# Interface substitutions in an antibody Fv against a Desulforhabdus cation transporter

Target, a cation transporter from Desulforhabdus (possibly a single domain): MGSSTSTIIDDLMCLAPHTEIAHHIPGRVRIKVLPSGYEMALDMDTDELIRCIPGITRIKVNPASRSLVIEYDQERLPYELWEKLRYLKGKPELEMEIRSRLQNVCA

Starting Fv, heavy and light variable domains: VH: QVQLKQSGPGLVAPSQSLSITCTVSGFSRTDPGVSWVRQPPGKGLEWLGVILRRGSTKYNSALKSRLTISKDNSKSQVFLKMNSLQSEDTARYYCASGVSFNKGLDYWGQGTSVTVSA VL: DVLMTQSPLSLPVSLGDQASISCRSSQSLLTFLGINLLEWYLQKPGQSPKLLIYKASELASGVPNRFSGSGSGTDFTLKISRVEAEDLGVYYCFQNGEKPFTFGGGTKLEIK

Computed backbone of the complex, before any changes:
Amino acid sequence: MGSSTSTIIDDLMCLAPHTEIAHHIPGRVRIKVLPSGYEMALDMDTDELIRCIPGITRIKVNPASRSLVIEYDQERLPYELWEKLRYLKGKPELEMEIRSRLQNVCA
Amino acid sequence: QVQLKQSGPGLVAPSQSLSITCTVSGFSRTDPGVSWVRQPPGKGLEWLGVILRRGSTKYNSALKSRLTISKDNSKSQVFLKMNSLQSEDTARYYCASGVSFNKGLDYWGQGTSVTVSA
Amino acid sequence: DVLMTQSPLSLPVSLGDQASISCRSSQSLLTFLGINLLEWYLQKPGQSPKLLIYKASELASGVPNRFSGSGSGTDFTLKISRVEAEDLGVYYCFQNGEKPFTFGGGTKLEIK
Repeated sequence: MGSSTSTIIDDLMCLAPHTEIAHHIPGRVRIKVLPSGYEMALDMDTDELIRCIPGITRIKVNPASRSLVIEYDQERLPYELWEKLRYLKGKPELEMEIRSRLQNVCA
Repeated sequence: QVQLKQSGPGLVAPSQSLSITCTVSGFSRTDPGVSWVRQPPGKGLEWLGVILRRGSTKYNSALKSRLTISKDNSKSQVFLKMNSLQSEDTARYYCASGVSFNKGLDYWGQGTSVTVSA
Repeated sequence: DVLMTQSPLSLPVSLGDQASISCRSSQSLLTFLGINLLEWYLQKPGQSPKLLIYKASELASGVPNRFSGSGSGTDFTLKISRVEAEDLGVYYCFQNGEKPFTFGGGTKLEIK
């Protein structure tokens, strides 16, 4: 219980500092992958993300802008949780908070 | 050191099932999954399917109805099962994996020669 | 399914020659991150396939630098600058960009 979910949360938290939020409205966020994150992003399977992270309802890849559009359930993954990703760089308490909330959503 | 070691039968009667085990060692928690590939005698390579680290499977569309790929993480084993074998399924069957999915299939098992006799 | 077409099917060479093998895909293999998910493998007689190149142009660990890969989108080339006896065998291109993943038909590199 939780082992594959724990692994995907680890992968997401490793990838997150190598992304930028390009556009965000409640329920829908566009995330651009920076070159430093390309290898990690290529290893991720969007079908597994949707299966393992309740609250993510759809992921659409946008090749022209090297970005992902993620649609999500605000009750499970609140808007402000996503906004914390903007300030994640070098903040271990924020990383731990986001990780903990993702673990609770997946529990 | 990463190693993939295969076991399973070499001679199979028509209409029966094939079961091959791939035992994986030396990978860290970041292994990308295990693919299966076969090669009929004197012919090219054919990708059969993959099981990803988290258990998701994808299959060759022509063989999908007869294939099952599964794993037992506690034993570090991946299994290929194929039903309803016919003579055209005679081939060498390989398991293969890599450090990450986008860096190719670095590690290959020794292959299992499967002959389906009439 | 993505069709992978290799040419030539057989490439006779003398040792020391340059060799060039082409692979074409029926769909672009260029990802949204600007990376081509195209690999090259060599299978020597009686052996398992061995990875040579991934991402169209990246040399796998332990592969001599006389091997190089190039191309993008749908057209890819493997080159060997100076063929050695250990390079003889069958070369396969492989796409892992769109499921089901597919191999090319192979190119046999053999002595004239």

The site was largely helical and rich in acidic residues. Heavy CDR-H2 faced target T7, I8, D11 and E48, while CDR-H3 met target E39, L42 and D43. Light CDR-L1 lay against a more hydrophobic patch that included target V33, Y38, L42, V61 and L68.

Numbering is sequential along each chain. Each design was built on and compared with the baseline, the best design up to that point. All structures and binding effects were computed, and none was tested experimentally.

## Heavy R54Y and light F32W

Heavy R54 in CDR-H2 packed against target S4, T7, I8 and E48 and formed salt bridges with D11 and E48. Light F32 in CDR-L1 rested on target V33, V61, P63, R66, S67 and L68. This variant was expected to bind more strongly than the starting design, and it became the baseline.

Heavy Y54 gave up the salt bridges but hydrogen-bonded to target D11 and extended its packing to M44. Light W32 covered the same patch with a larger ring. Heavy S56 and S100 also gained hydrogen bonds. Fuller aromatic packing may explain the gain, though neither substitution was tested alone.

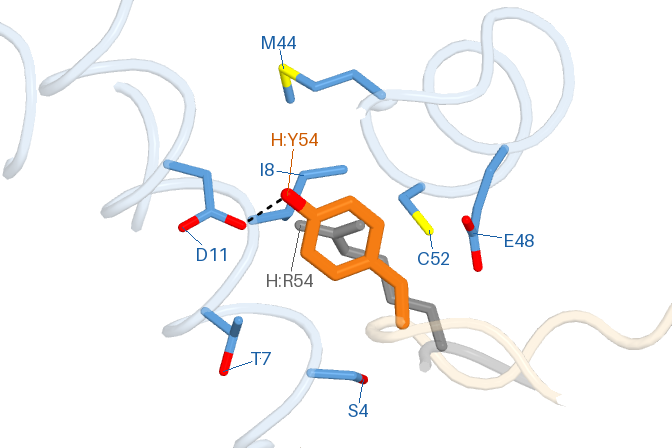
Heavy R54Y near target T7, I8, D11, M44 and E48, with the old side chain gray, the new one orange and target residues blue. Throughout, dashed lines are the polar contacts of just the one model drawn; the text follows the consensus of the predictions, so the two can differ.

## Heavy S100D

Heavy S100 in CDR-H3 hydrogen-bonded to target D43. Under S100D, predicted affinity fell sharply, and the baseline was kept. The variant could not be placed reliably on the target. A carboxylate beside target D43 and E39 would probably be repelled by both.

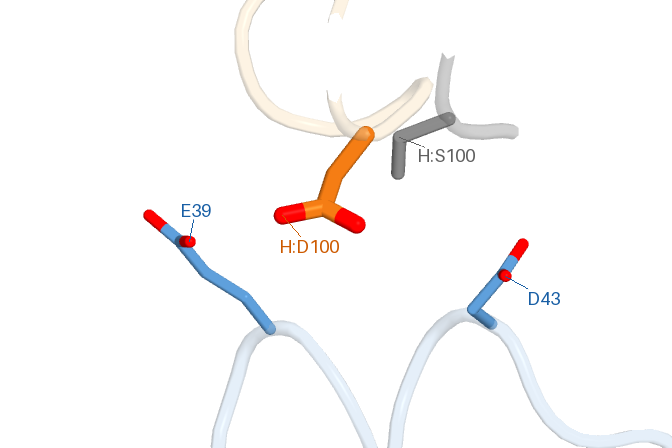
Heavy S100D with target E39 and D43.

## Heavy Y54I

Heavy Y54 lay across target T7, I8, D11, M44 and E48, hydrogen-bonding to D11. Set against the baseline, the predicted affinity of Y54I came out behind. Isoleucine kept part of the packing and touched target S4, but lost D11 and M44. Nearby heavy S56 also lost hydrogen bonds. A shorter side chain without a polar tip apparently could not span this surface.

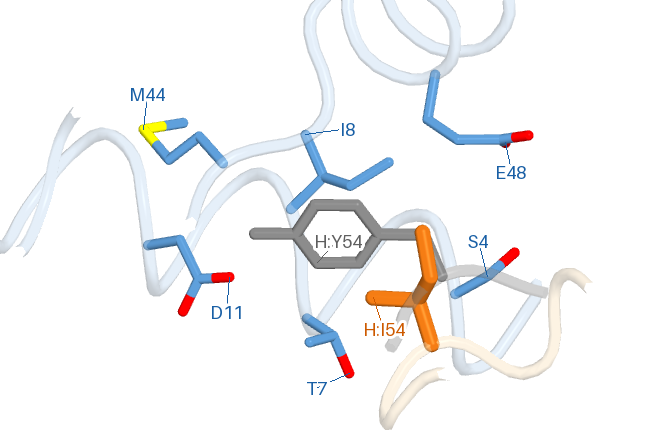
Heavy Y54I with target T7, I8, D11, M44 and E48.

## Heavy L52V and light K99E

Heavy L52 in CDR-H2 grazed target D45 and E48, and light K99 in CDR-L3 formed a salt bridge with D45. The pair left the Fv a weaker predicted binder and was discarded. Neither new residue held a steady contact, although heavy K58 picked up target D45. Charge reversal beside an aspartate was a plausible cause, but the smaller valine may have contributed.

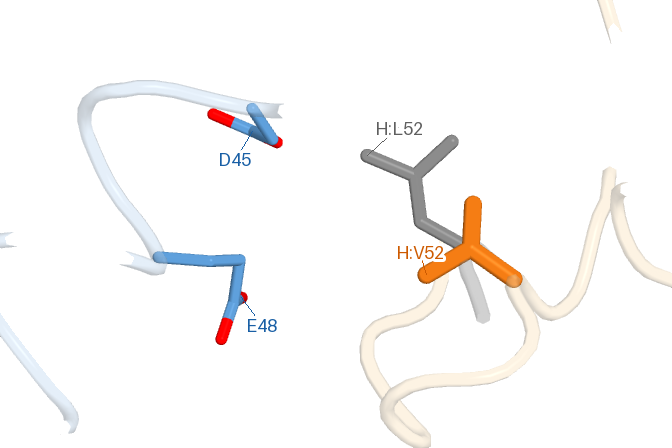
Heavy L52V with target D45 and E48.

## Heavy K103N

Heavy K103 in CDR-H3 formed a salt bridge with target E39. Introduced into the baseline, K103N produced a loss in modeled binding. Asparagine still hydrogen-bonded to target E39, but a neutral amide probably could not replace the charge pairing. The bridge from light K99 to target D45 also disappeared.

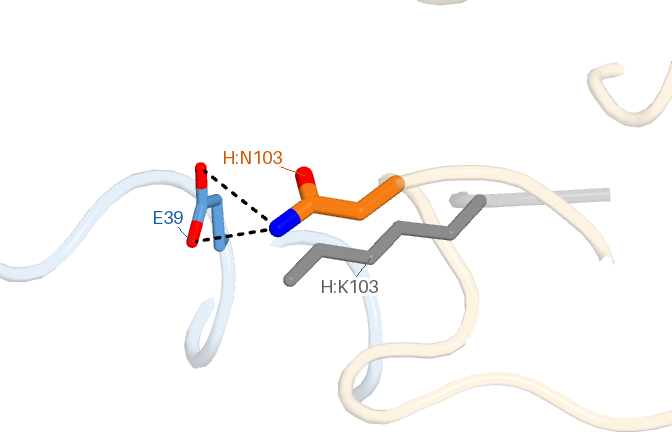
Heavy K103N with target E39.

## Heavy N102E and light K99V

Heavy N102 in CDR-H3 hydrogen-bonded to target D43 and the backbone of E39, while light K99 paired with target D45. Binding of this variant was expected to be weaker than the baseline's.

The pose shifted. Heavy E102 packed only against target Y38, light V99 made no lasting contact, and heavy R53 lost its bridge to target D11. Adding an acid and removing a base both plausibly hurt at this acidic site, but their effects were not separated.

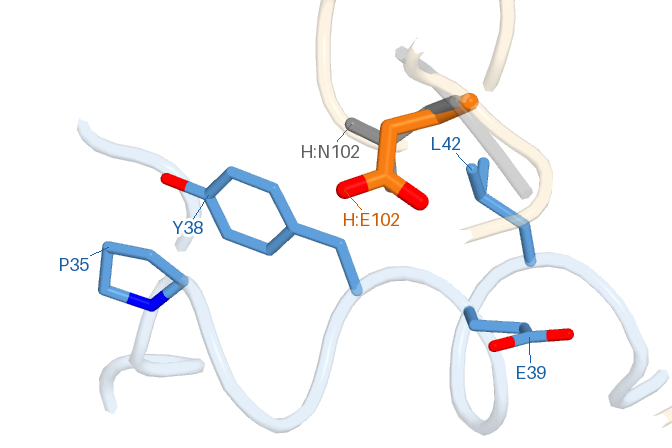
Heavy N102E with target P35, Y38, E39 and L42, the old binder overlaid on the new pose.

## Light K55T

Light K55 in CDR-L2 packed against target E39 and formed a salt bridge with it. Under K55T, computed affinity moved downward. The short, neutral threonine kept no stable contact. Together with heavy K103N, this suggested that target E39 favored long, positively charged partners.

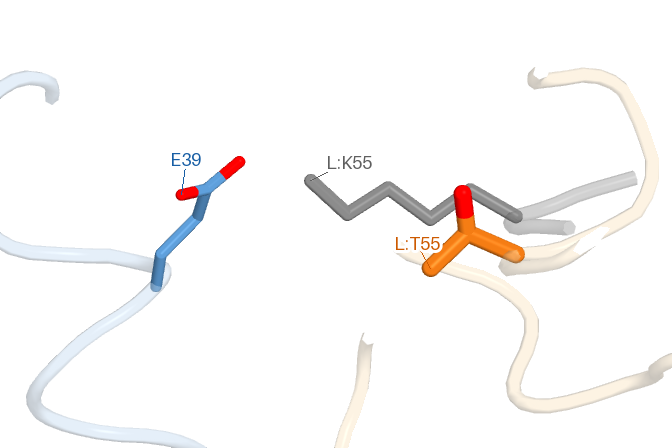
Light K55T with target E39.

## Heavy Y54H

The baseline still carried heavy Y54, which reached both target D11 and M44. The predicted affinity of Y54H fell short of the baseline's. Like isoleucine, histidine packed against target S4, T7, I8 and E48 but missed D11 and M44. An aromatic ring alone therefore seemed insufficient, and tyrosine's length and hydroxyl probably mattered.

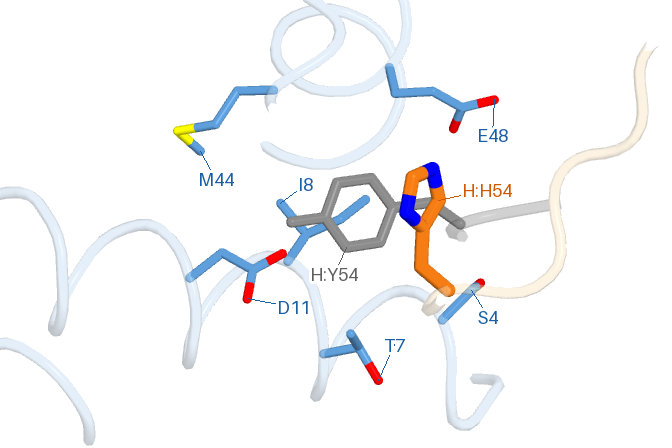
Heavy Y54H with target T7, I8, D11, M44 and E48.

## Heavy S56Q and K58Y

In CDR-H2, heavy S56 hydrogen-bonded to target E48 and R51, and heavy K58 only brushed target D47. The pair left the Fv about equally good in predicted binding, and the baseline was retained. Heavy Q56 made only faint contact with target E48, R51 and C52, while heavy Y58 packed against E48 and hydrogen-bonded to it. One change may have offset the other.

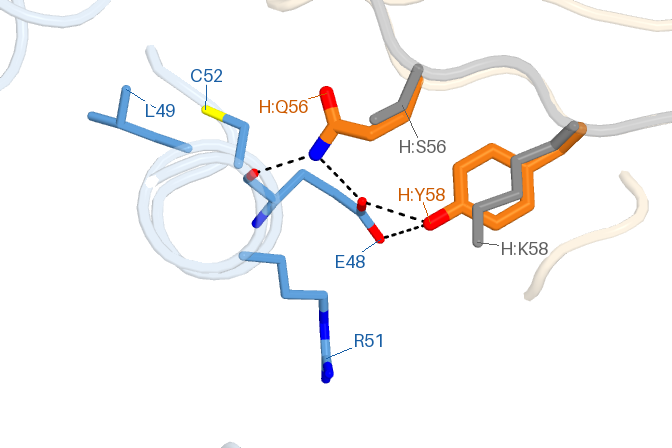
Heavy S56Q and K58Y with target E48, L49, R51 and C52, the old binder overlaid on the new pose.

## Heavy K58Y and F101R

Heavy K58 had marginal contact with target D47, and heavy F101 in CDR-H3 bonded to target D43 through its backbone. Introduced together, K58Y and F101R produced a gain in predicted binding, and both entered the baseline.

Heavy R101 kept the backbone bond and added a salt bridge to target D45, while heavy Y58 lightly touched D45, D47 and E48. Light K99 gained a bridge to target D47. Better charge complementarity was a likely contributor, although F101R was never tested alone.

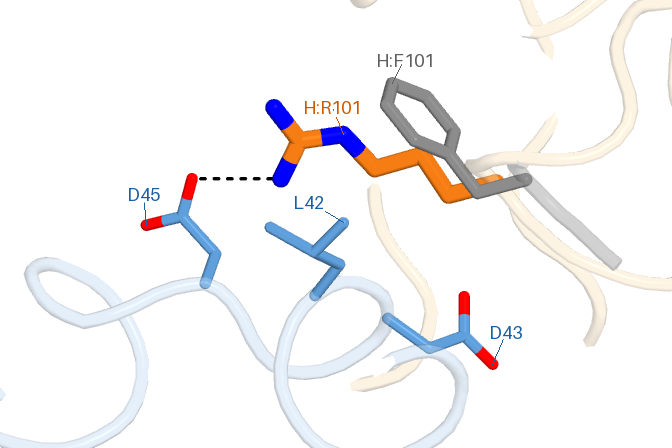
Heavy F101R with target L42, D43 and D45.

## Heavy S56P

Heavy S56 bonded to target E48 and R51, engaging E48 through both side chain and backbone. For S56P, binding was expected to be weaker than the baseline's. Proline packed against target E48, R51 and C52 but has neither a hydroxyl nor an amide hydrogen. Heavy Y54 and G55 also lost backbone bonds, suggesting a disturbed loop.

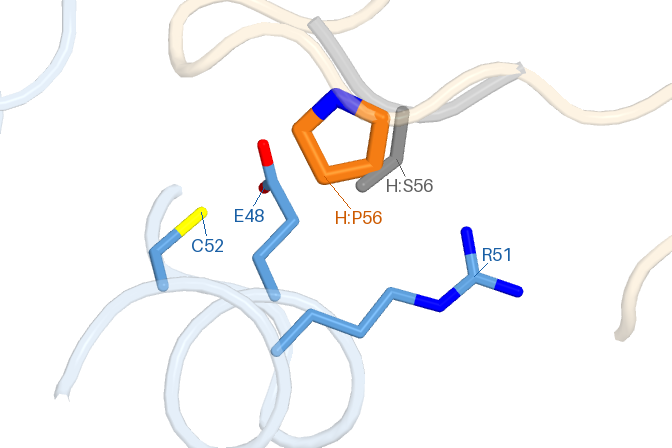
Heavy S56P with target E48, R51 and C52.

## Heavy S100I

By this stage heavy S100 made only slight contact with target D43. Under S100I, predicted affinity rose, and the substitution was carried forward. Isoleucine packed against target E39 and D43, and heavy Y58 gained a hydrogen bond to target D45. The larger side chain probably filled space beside these acids without the repulsion inferred for aspartate.

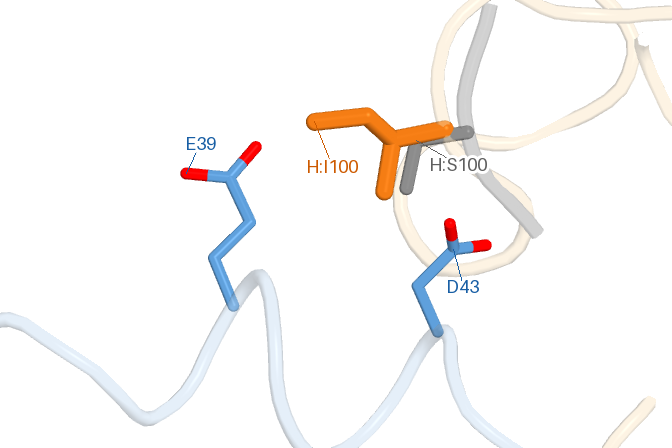
Heavy S100I with target E39 and D43.

## Heavy L52R and S56T

Heavy L52 packed against target D45 and E48, and heavy S56 bonded to E48 and R51. The variant's predicted affinity came out roughly even with the baseline's, and it was not adopted.

Heavy R52 formed salt bridges with target D45 and E48, and heavy T56 kept the side-chain hydrogen bonds. However, heavy residues 54 to 56 lost their backbone bonds to target E48, which may have canceled any benefit.

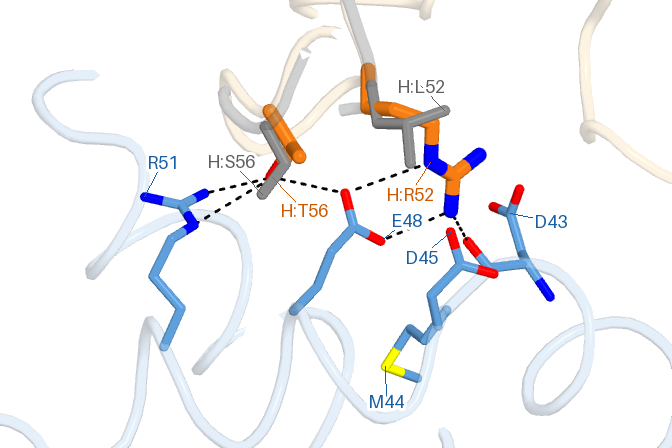
Heavy L52R and S56T with target D43, M44, D45, E48 and R51.

## Light K55H and K99H

Light K55 now only grazed target E39, while light K99 bridged to target D45. The two histidines left the Fv a much weaker predicted binder. Light H55 packed against target E39, light H99 had no persistent contact, and heavy L52 and Y54 lost packing. Histidine is mostly uncharged at neutral pH, so the loss of positive charge probably mattered, though the local contacts did not fully explain so large a drop.

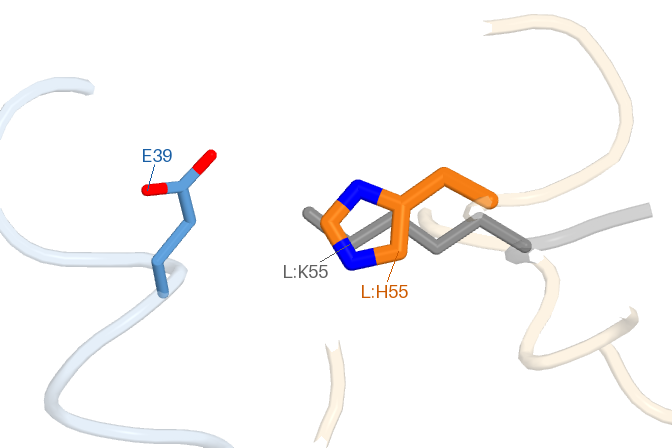
Light K55H with target E39.

## Heavy Y58R and light G34D

Heavy Y58 hydrogen-bonded to target D45, and light G34 in CDR-L1 lightly touched target R66. Introduced into the baseline, the pair produced a loss in predicted binding. Heavy R58 formed a salt bridge with target D45 and light D34 with target R66, while heavy N102 lost its packing on target L42. These contacts did not readily explain the result, and neither substitution could be singled out.

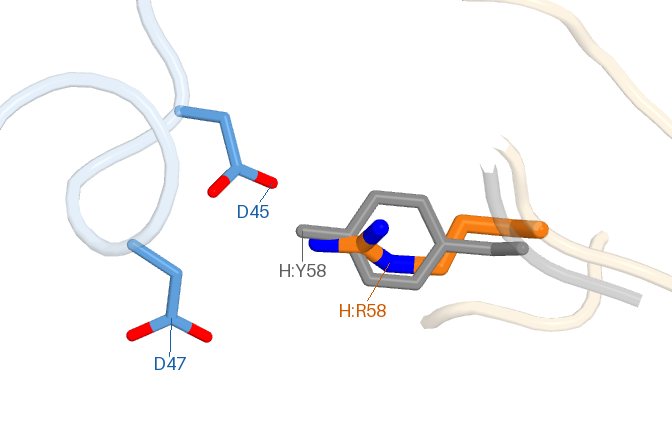
Heavy Y58R with target D45 and D47.

## The final design

The best design carried heavy R54Y, K58Y, S100I and F101R with light F32W. It was predicted to bind far better than the start, and its interface was modeled with moderate confidence. Heavy R101 retained its backbone bond to target D43, but its bridge to D45 did not persist.

Final sequence: VH: QVQLKQSGPGLVAPSQSLSITCTVSGFSRTDPGVSWVRQPPGKGLEWLGVILRYGSTYYNSALKSRLTISKDNSKSQVFLKMNSLQSEDTARYYCASGVIRNKGLDYWGQGTSVTVSA VL: DVLMTQSPLSLPVSLGDQASISCRSSQSLLTWLGINLLEWYLQKPGQSPKLLIYKASELASGVPNRFSGSGSGTDFTLKISRVEAEDLGVYYCFQNGEKPFTFGGGTKLEIK

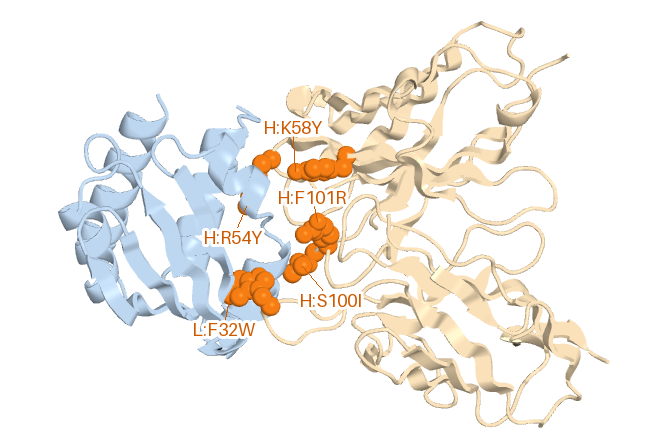
The final complex, with the target pale blue, the binder pale orange and side chains that differ from the start as orange spheres.

## What the predictions favor at this site

In CDR-H2, the predictions favored tyrosine at heavy 54, spanning target D11 and M44, and a small hydroxyl residue at heavy 56 for target E48 and R51. Heavy R53 supplied a charged partner for target D11. In CDR-L1, light W32, L33 and I35 covered the hydrophobic patch, although tryptophan's own contribution was not isolated.

Around target E39, D43 and D45, they favored lysine at heavy 103, light 55 and probably light 99, with uncharged bulk at heavy 100. Heavy Y58 and R101 were supported as a pair, and heavy N102 provided polar contact.

They disfavored aspartate at heavy 100, isoleucine or histidine at heavy 54, and proline at heavy 56. Paired substitutions also argued against acids at heavy 102 and light 99. New salt bridges did not guarantee a predicted gain, and appeared most useful when the surrounding packing and backbone hydrogen bonds were largely preserved.